The target is an XRE family transcriptional regulator from Staphylococcus.

Target sequence: MNTFYMIQESILKLLNSNITSYQIEKETGVSRAKIGRLRNEKNKVSDLTLTTAEKLYLYQKKLENNVEES
Starting binder sequence: DDDDEESVVIQLFRELAKEVKDEEEREAFKIIYKWIRPSLKEDDIDFFEKNKDEVFEEAIEILKKNGLSLVSITVKQLEALTKLLKEIIKELKQ

This is the structural model for those sequences.
Amino acid sequence: MNTFYMIQESILKLLNSNITSYQIEKETGVSRAKIGRLRNEKNKVSDLTLTTAEKLYLYQKKLENNVEES
Amino acid sequence: DDDDEESVVIQLFRELAKEVKDEEEREAFKIIYKWIRPSLKEDDIDFFEKNKDEVFEEAIEILKKNGLSLVSITVKQLEALTKLLKEIIKELKQ
Repeated sequence: MNTFYMIQESILKLLNSNITSYQIEKETGVSRAKIGRLRNEKNKVSDLTLTTAEKLYLYQKKLENNVEES
Repeated sequence: DDDDEESVVIQLFRELAKEVKDEEEREAFKIIYKWIRPSLKEDDIDFFEKNKDEVFEEAIEILKKNGLSLVSITVKQLEALTKLLKEIIKELKQ
């Protein structure tokens, strides 16, 4: 509903995917160490800066746009 | 206290905004606006787009007064920042 939930939901979808932290770093510039800490819940998505969160969000949206309908 | 704290902030913002040179903060502001835009009314969107520099300068100053910068704003702070930008737009429309 609000933008806070939209950003967080998209980033969580990425973090819960099978995409490796290495691939996420390659595509977004966000370090795989940070991705790992987010995946292990040592860091919260809500504590990301908006600029970092934007990088992850855009990658997730790119993945959604690359999913063609069968 | 009491007082017209928003009026004082606007004055300080205009004076300090003359020193804003950080391309990284301008990029952060564009990202923040992108995320806030869906919660704005059409009238406020039109005002913001015609007055970007003024809204940007005021936002930086208010954040600076609170020990923050546009690049340090986190996801959890987004709702509070949305309220702040709406108030900035309201003040500048007057």

The structures below, and the direction of every change in binding, are computational predictions that no measurement has confirmed.

What happens when the starting binder takes I31→E in helix 1 and V71→I in a loop? This mutant is expected to be a weaker binder, so the starting design stays the current lead. I31 rests against the target's T51 and E54, while V71 only grazes the target's T49. The model doesn't settle on a placement for either new side chain. A likely problem is charge: E31 would bring a second negative group towards the target's E54 and give up a greasy contact.

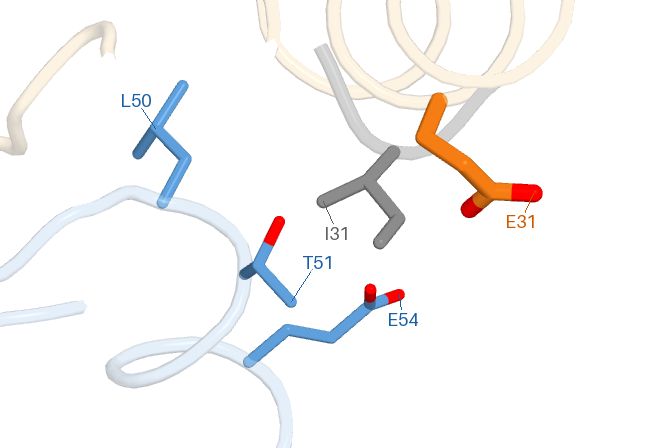
Close-up of I31→E, with the old side chain in gray, the new one in orange and the target's L50, T51 and E54 in blue. In every panel, a dashed line is a polar contact in that particular model; the text goes by what most predictions agree on, which may be fewer bonds.

Can the binder's third helix and the loop before it take I73→M and V75→A? The pair ranks worse, and neither mutation is kept. I73 pairs backbone to backbone with the target's L50. V75 does the same with the target's L48, and its side chain reaches the target's F4, I7, S46 and L50. The new contacts can't be read with confidence, but alanine is smaller than valine and probably fills this greasy pocket less well.

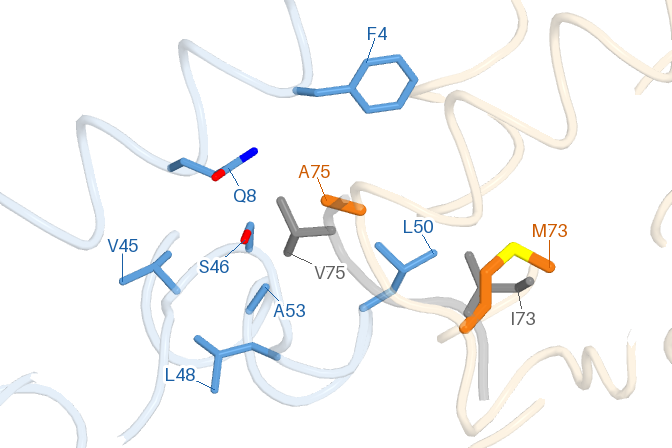
Close-up of I73→M and V75→A, with the target's F4, Q8, V45, S46, L48, L50 and A53.

What do four mutations do together: I32→L, K34→R and P38→M in helix 1, and V75→I in helix 3? The mutant comes out ahead in the prediction and becomes the current lead, carrying all four. R34 keeps the salt bridge to the target's E54. M38 gains a backbone hydrogen bond to the target's T3 and lies against it, where P38 had no steady contact. I75 keeps its backbone pairing with the target's L48 and touches F4, Q8, S46 and A53, while L32 has only a light touch on L50. The extra greasy bulk of I75 and the new contacts of M38 may both help, but the four mutations can't be separated.

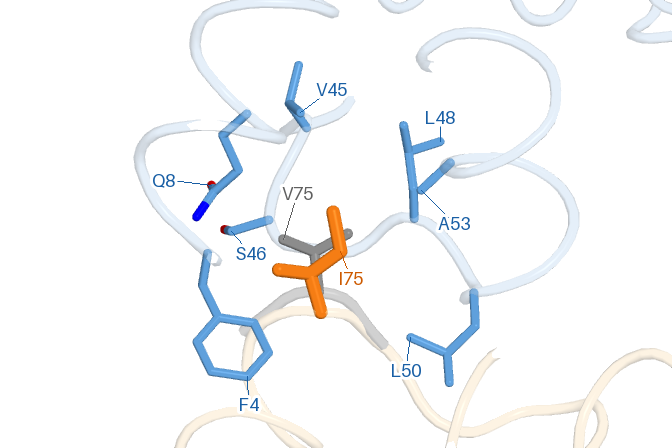
Close-up of V75→I, with the target's F4, Q8, V45, S46, L48, L50 and A53.

How does the current lead respond to I31→V in helix 1 and E79→K in helix 3? This mutant is predicted to destabilize the complex, and the lead is unchanged. I31 now touches the target's L50, T51 and E54, and E79 lies against the target's F4. Neither replacement has a placement that can be trusted, so the contacts don't say which mutation does the harm. K79 reverses the charge at its position, a much bigger chemical change than trimming isoleucine to valine.

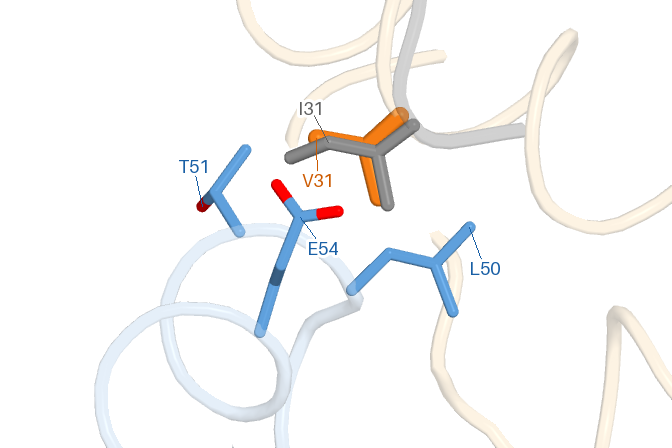
Close-up of I31→V, with the target's L50, T51 and E54.

Does it matter if V71→Q goes into the loop and L78→V into helix 3? Hardly: the mutant is predicted to bind about as well as the current lead, which stays as it is. Q71 grazes the target's T49 just as V71 does, and V78 keeps the contacts L78 has with the target's F4 and L50. Valine is a little smaller but still greasy, which may be why so little changes.

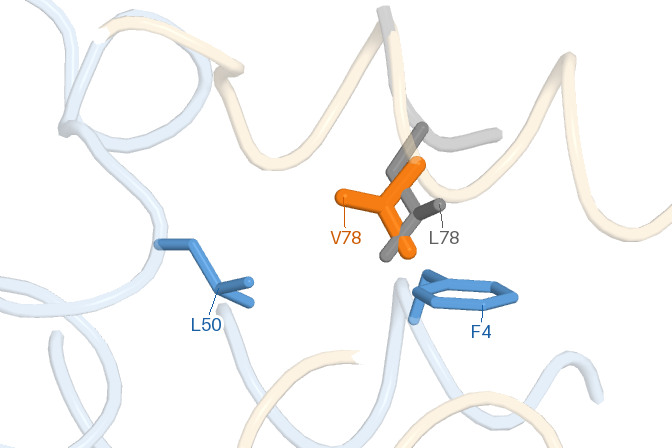
Close-up of L78→V, with the target's F4 and L50.

What if I31→V returns, this time with L78→A? The pair is expected to enhance affinity, and both mutations join the current lead. V31 still touches the target's L50 and E54 but no longer T51. A78 keeps L50 and gives up F4. Nearby, I75 reaches the target's V45 and adds backbone pairing with S46. Smaller side chains at 31 and 78 may let the helices settle more closely, though the pair doesn't show which one matters.

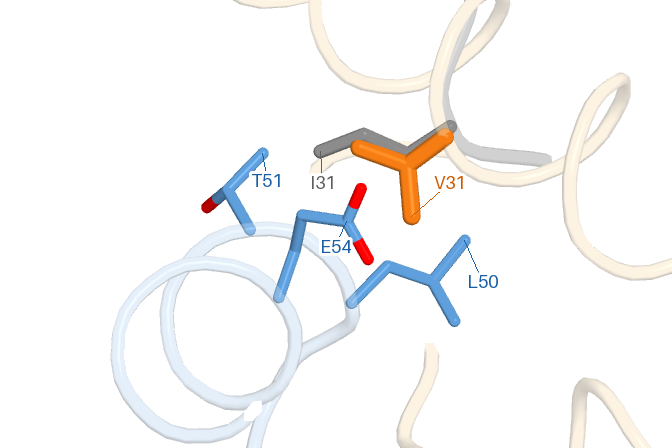
Close-up of I31→V, with the target's L50, T51 and E54.

Could a large aromatic ring serve at position 79, with S72→Q in the loop and E79→F in helix 3? The mutant ranks worse, and E79 and S72 remain. E79 hydrogen-bonds to the target's N2 and lies against F4. F79 still touches both residues, but the hydrogen bond is gone, as is the backbone pairing of I75 with the target's S46. Phenylalanine's side chain can't hydrogen-bond as glutamate's can, which may explain part of the drop. Q72 only grazes the target's T49, as S72 does.

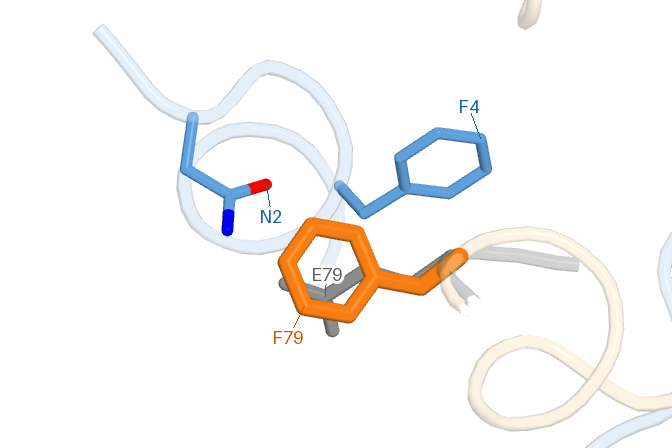
Close-up of E79→F, with the target's N2 and F4.

Do two more phenylalanines fit, through M38→F in helix 1 and I73→F in the loop? This mutant is expected to be a weaker binder, and the current lead holds. F73 keeps both the backbone pairing and the side-chain contact with the target's L50. F38 keeps its backbone hydrogen bond to the target's T3, but its side chain no longer rests there. The pairing between I75 and the target's S46 is lost too. Bulky, rigid rings may fit less easily here than flexible or branched side chains.

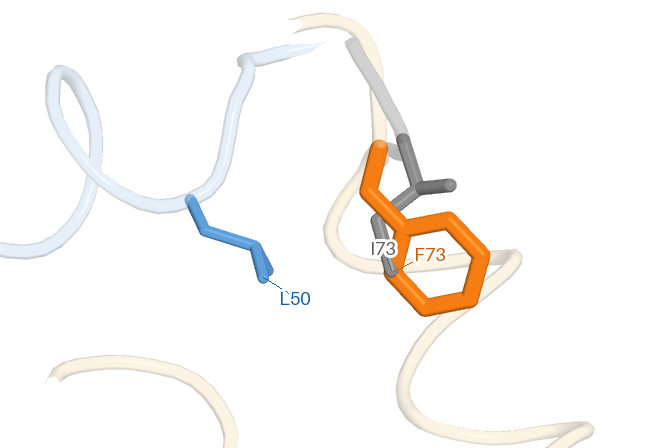
Close-up of I73→F, with the target's L50.

What does polarity do at the edge of the interface, with A28→S in helix 1 and I73→K in the loop? Together they are predicted to reduce affinity, so neither is carried forward. S28 stays just within reach of the target's L50 and T51, much like A28. K73 keeps the backbone pairing with the target's L50, but its side chain no longer covers that leucine, and W35 loses its hydrogen bond to the target's E54. A charged lysine is a poor partner for a greasy leucine, the likeliest weakness here.

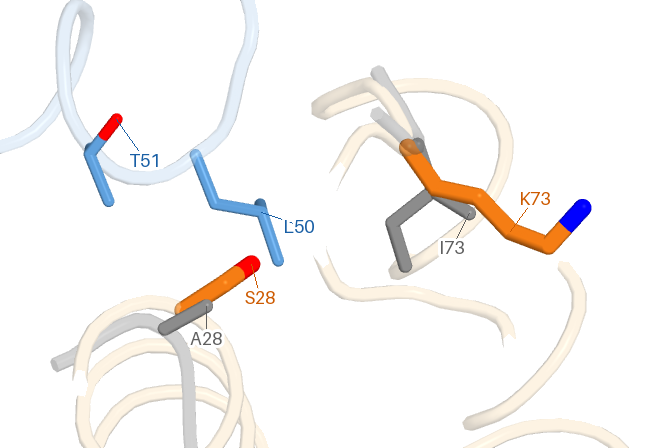
Close-up of A28→S and I73→K, with the target's L50 and T51.

How does helix 3 cope with K76→Y and A78→K? Badly: the mutant ranks far worse, and the current lead is untouched. K76 pairs backbone to backbone with the target's S46, and A78 sits against the target's L50. The model can't place either new side chain with confidence, so the lost contacts are uncertain. Both are much larger than alanine, and K78 would also put a charge beside a greasy leucine, which may be costly.

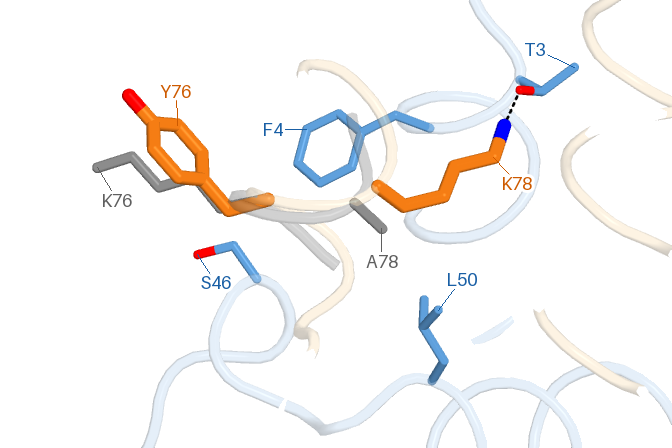
Close-up of K76→Y and A78→K, with the target's T3, F4, S46 and L50.

Can a tryptophan be given up in helix 1 and another added in helix 3, as W35→L and T82→W? The swap comes out behind in the prediction, and W35 and T82 stay. W35 covers the target's F4, I7, L50, A53 and E54 and hydrogen-bonds to E54. L35 keeps only F4, I7 and L50, while W82 touches F4, as T82 already does. Leucine is smaller and can't make the hydrogen bond, a plausible reason for the loss.

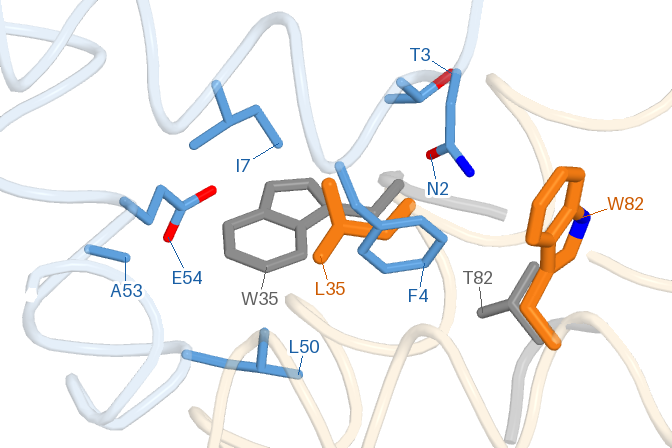
Close-up of W35→L and T82→W, with the target's N2, T3, F4, I7, L50, A53 and E54.

Do mutations away from the target count, such as L16→H in helix 1 and F47→V in helix 2? Here they do: the mutant is predicted to stabilize the complex, and H16 and V47 enter the current lead. Neither position has a steady contact with the target before or after the change. The contacts therefore don't explain the gain; an effect on the binder's own fold is possible but not shown.

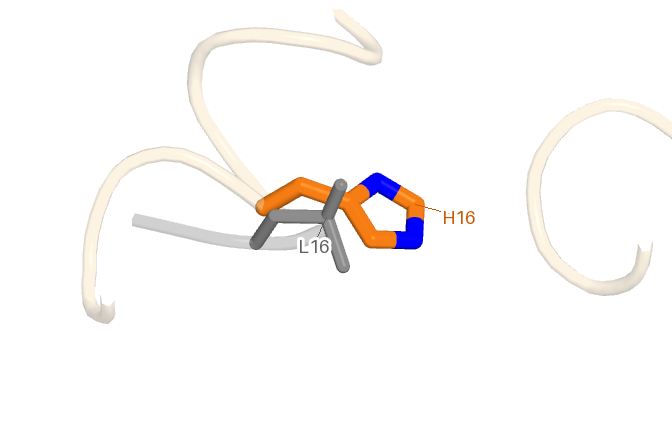
Close-up of L16→H, with no target residue near enough to be drawn.

What becomes of the T3 and D47 contacts when M38→L and T74→I are combined? The mutant is predicted to be a far weaker binder, and both mutations are dropped. M38 makes a backbone hydrogen bond to the target's T3 and rests against it, and T74 lies beside the target's D47. Neither new side chain has a reliable placement. Isoleucine can't offer threonine's hydroxyl next to a charged aspartate, which may hurt, but the pair doesn't separate that from the change at 38.

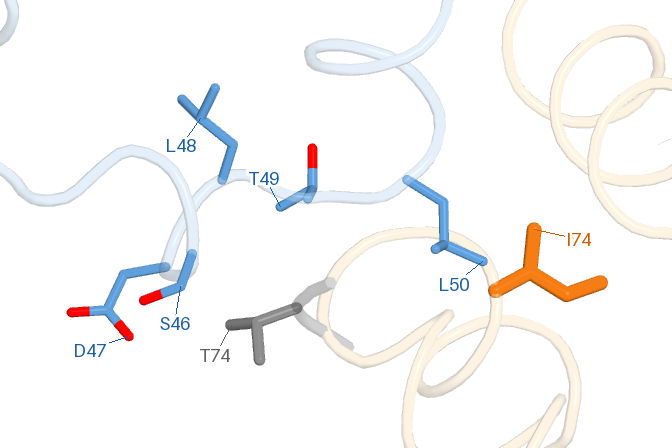
Close-up of T74→I, with the mutant laid onto the earlier design's pose, beside the target's S46, D47, L48, T49 and L50.

Is a smaller aromatic enough at position 35, in a mutant with W35→F and K83→A? It ranks level with the current lead, which is kept. F35 still covers the target's F4, I7, L50 and E54, but it misses A53 and the hydrogen bond to E54. K83 has no steady contact with the target, and neither does A83. Some contacts of I73 and I75 also disappear. Keeping an aromatic ring over the greasy patch may offset part of what is lost.

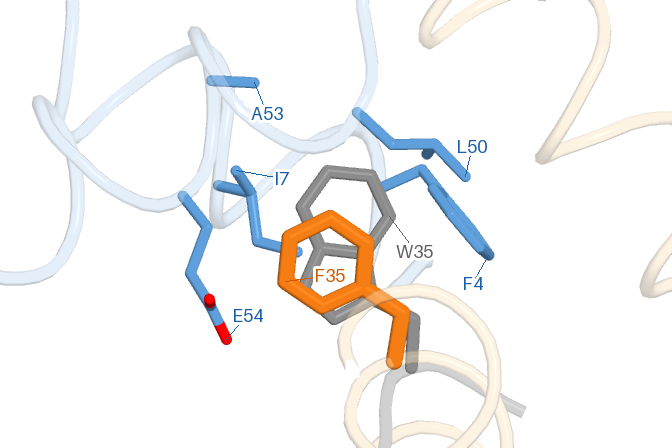
Close-up of W35→F, with the target's F4, I7, L50, A53 and E54.

What if A28→S comes back beside R34→K, both in helix 1? The pair is expected to enhance affinity, and S28 and K34 become part of the current lead. K34 keeps the salt bridge with the target's E54, so either positive side chain can make it. S28 still only skims the target's L50 and T51. Elsewhere, I73 loses its backbone pairing with the target's L50 and A78 its contact there, so the listed contacts don't account for the gain.

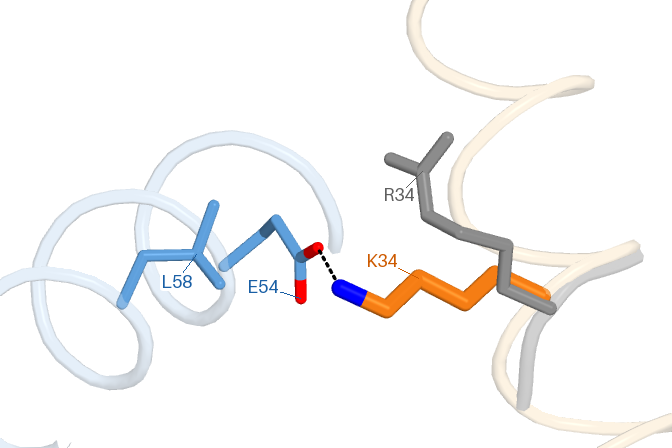
Close-up of R34→K, with the target's E54 and L58.

How do F56→M in helix 2 and I73→L in the loop fare together? They come out ahead in the prediction, and both are carried forward. L73 rests on the target's L50, as I73 does, and restores the backbone pairing there. Position 56 has no steady contact with the target in either form, while M38 loses a contact with the target's Y57. Leucine keeps the greasy match at 73, but the pair leaves open how much M56 contributes.

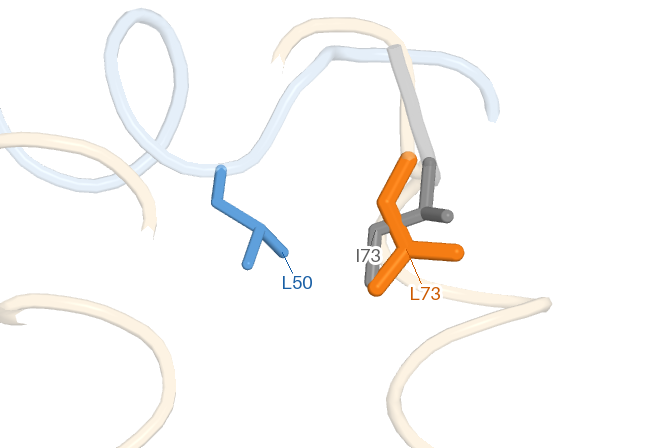
Close-up of I73→L, with the target's L50.

Would charges help at the rim, with S28→K in helix 1 and S72→D in the loop? The mutant is predicted to be a far weaker binder, and both serines stay. K28 now lies against the target's T51, and D72 only grazes T49, as S72 does. Meanwhile W35 loses its hydrogen bond to the target's E54, and I75 loses its backbone pairing with S46. Those losses may contribute, but the contacts don't explain so large a drop.

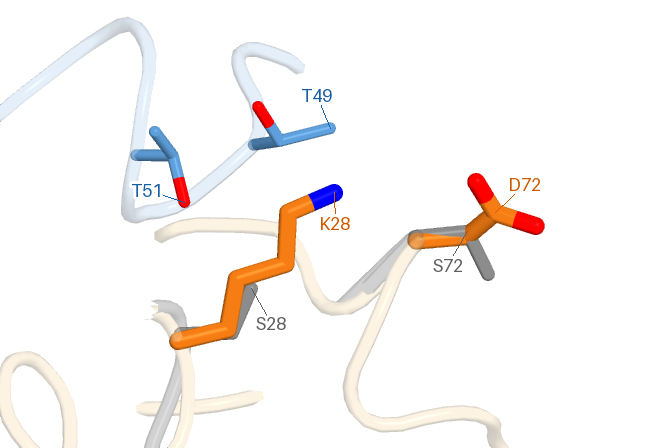
Close-up of S28→K and S72→D, with the target's T49 and T51.

Do I10→K, V31→I and S39→A in helix 1, with T82→V in helix 3, shift the balance? Barely: the mutant is predicted to bind about as well as the current lead, and none of the four is adopted. I31 regains the target's T51 while keeping L50 and E54. A39 stays close to T3 and F4 without firm contact, V82 still touches F4, and position 10 meets nothing on the target. L32 loses its contact with L50. The replacements at 31 and 82 are close in size to the originals, which fits the small effect.

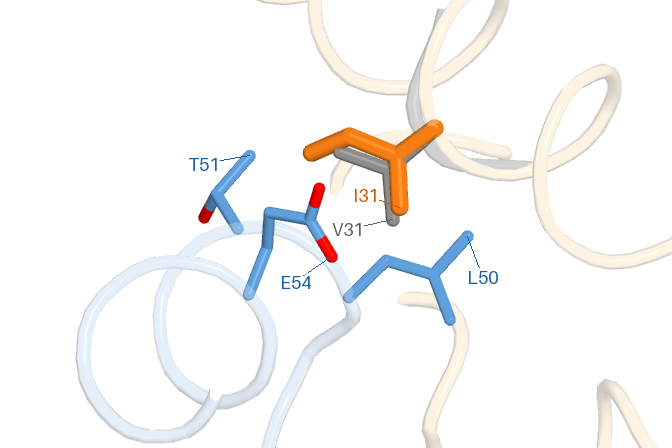
Close-up of V31→I, with the target's L50, T51 and E54.

The best design is therefore the one that carries F56→M and I73→L on top of the earlier accepted mutations, and it is predicted to be a far stronger binder than the starting design.

Final binder sequence: DDDDEESVVIQLFREHAKEVKDEEERESFKVLYKWIRMSLKEDDIDVFEKNKDEVMEEAIEILKKNGLSLVSLTIKQAEALTKLLKEIIKELKQ

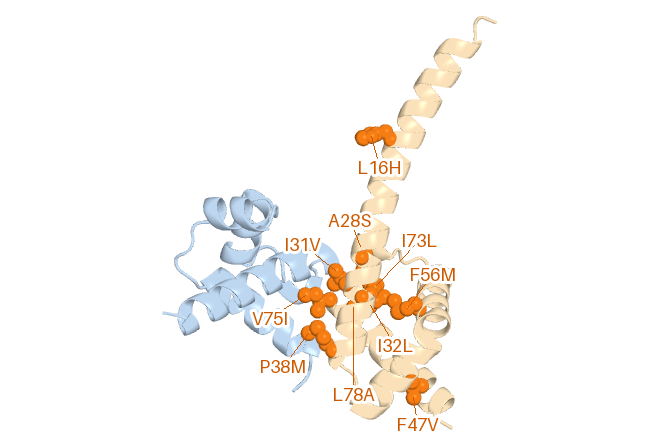
The whole final complex, with the target in pale blue, the binder in pale orange and the side chains that differ from the start shown as orange spheres.

What the predictions favor for this target is a greasy core with a few polar anchors around it. At 75, isoleucine suits the pocket around the target's F4, V45, S46 and A53, and alanine looks too small. At 73, isoleucine or leucine suits the target's L50; the mutants with methionine, phenylalanine or lysine there all rank worse, each alongside another change. At 31, valine or isoleucine works beside L50 and E54, while glutamate is best avoided. At 35, a broad aromatic is the safer choice: tryptophan covers the most, phenylalanine roughly holds level, and leucine appears in a weaker mutant.

Around that core, position 34 wants a positive charge, lysine or arginine, to pair with the target's E54. Glutamate at 79 can hydrogen-bond to the target's N2, and the mutants with lysine or phenylalanine there fall behind. Methionine at 38 goes well with the target's T3, and threonine at 74 sits comfortably by D47; replacing both at once is costly, though the blame can't be divided. Position 78 accepts small or medium greasy side chains, but lysine there, paired with K76→Y, goes with a steep predicted loss. At the rim, serine at 28 and 72 is a safer choice than the lysine and aspartate tried together.

Because most mutations were tested in company, these are leanings rather than rules. The gain seen with H16 and V47 is also a reminder that positions away from the target can matter for reasons the contacts don't show.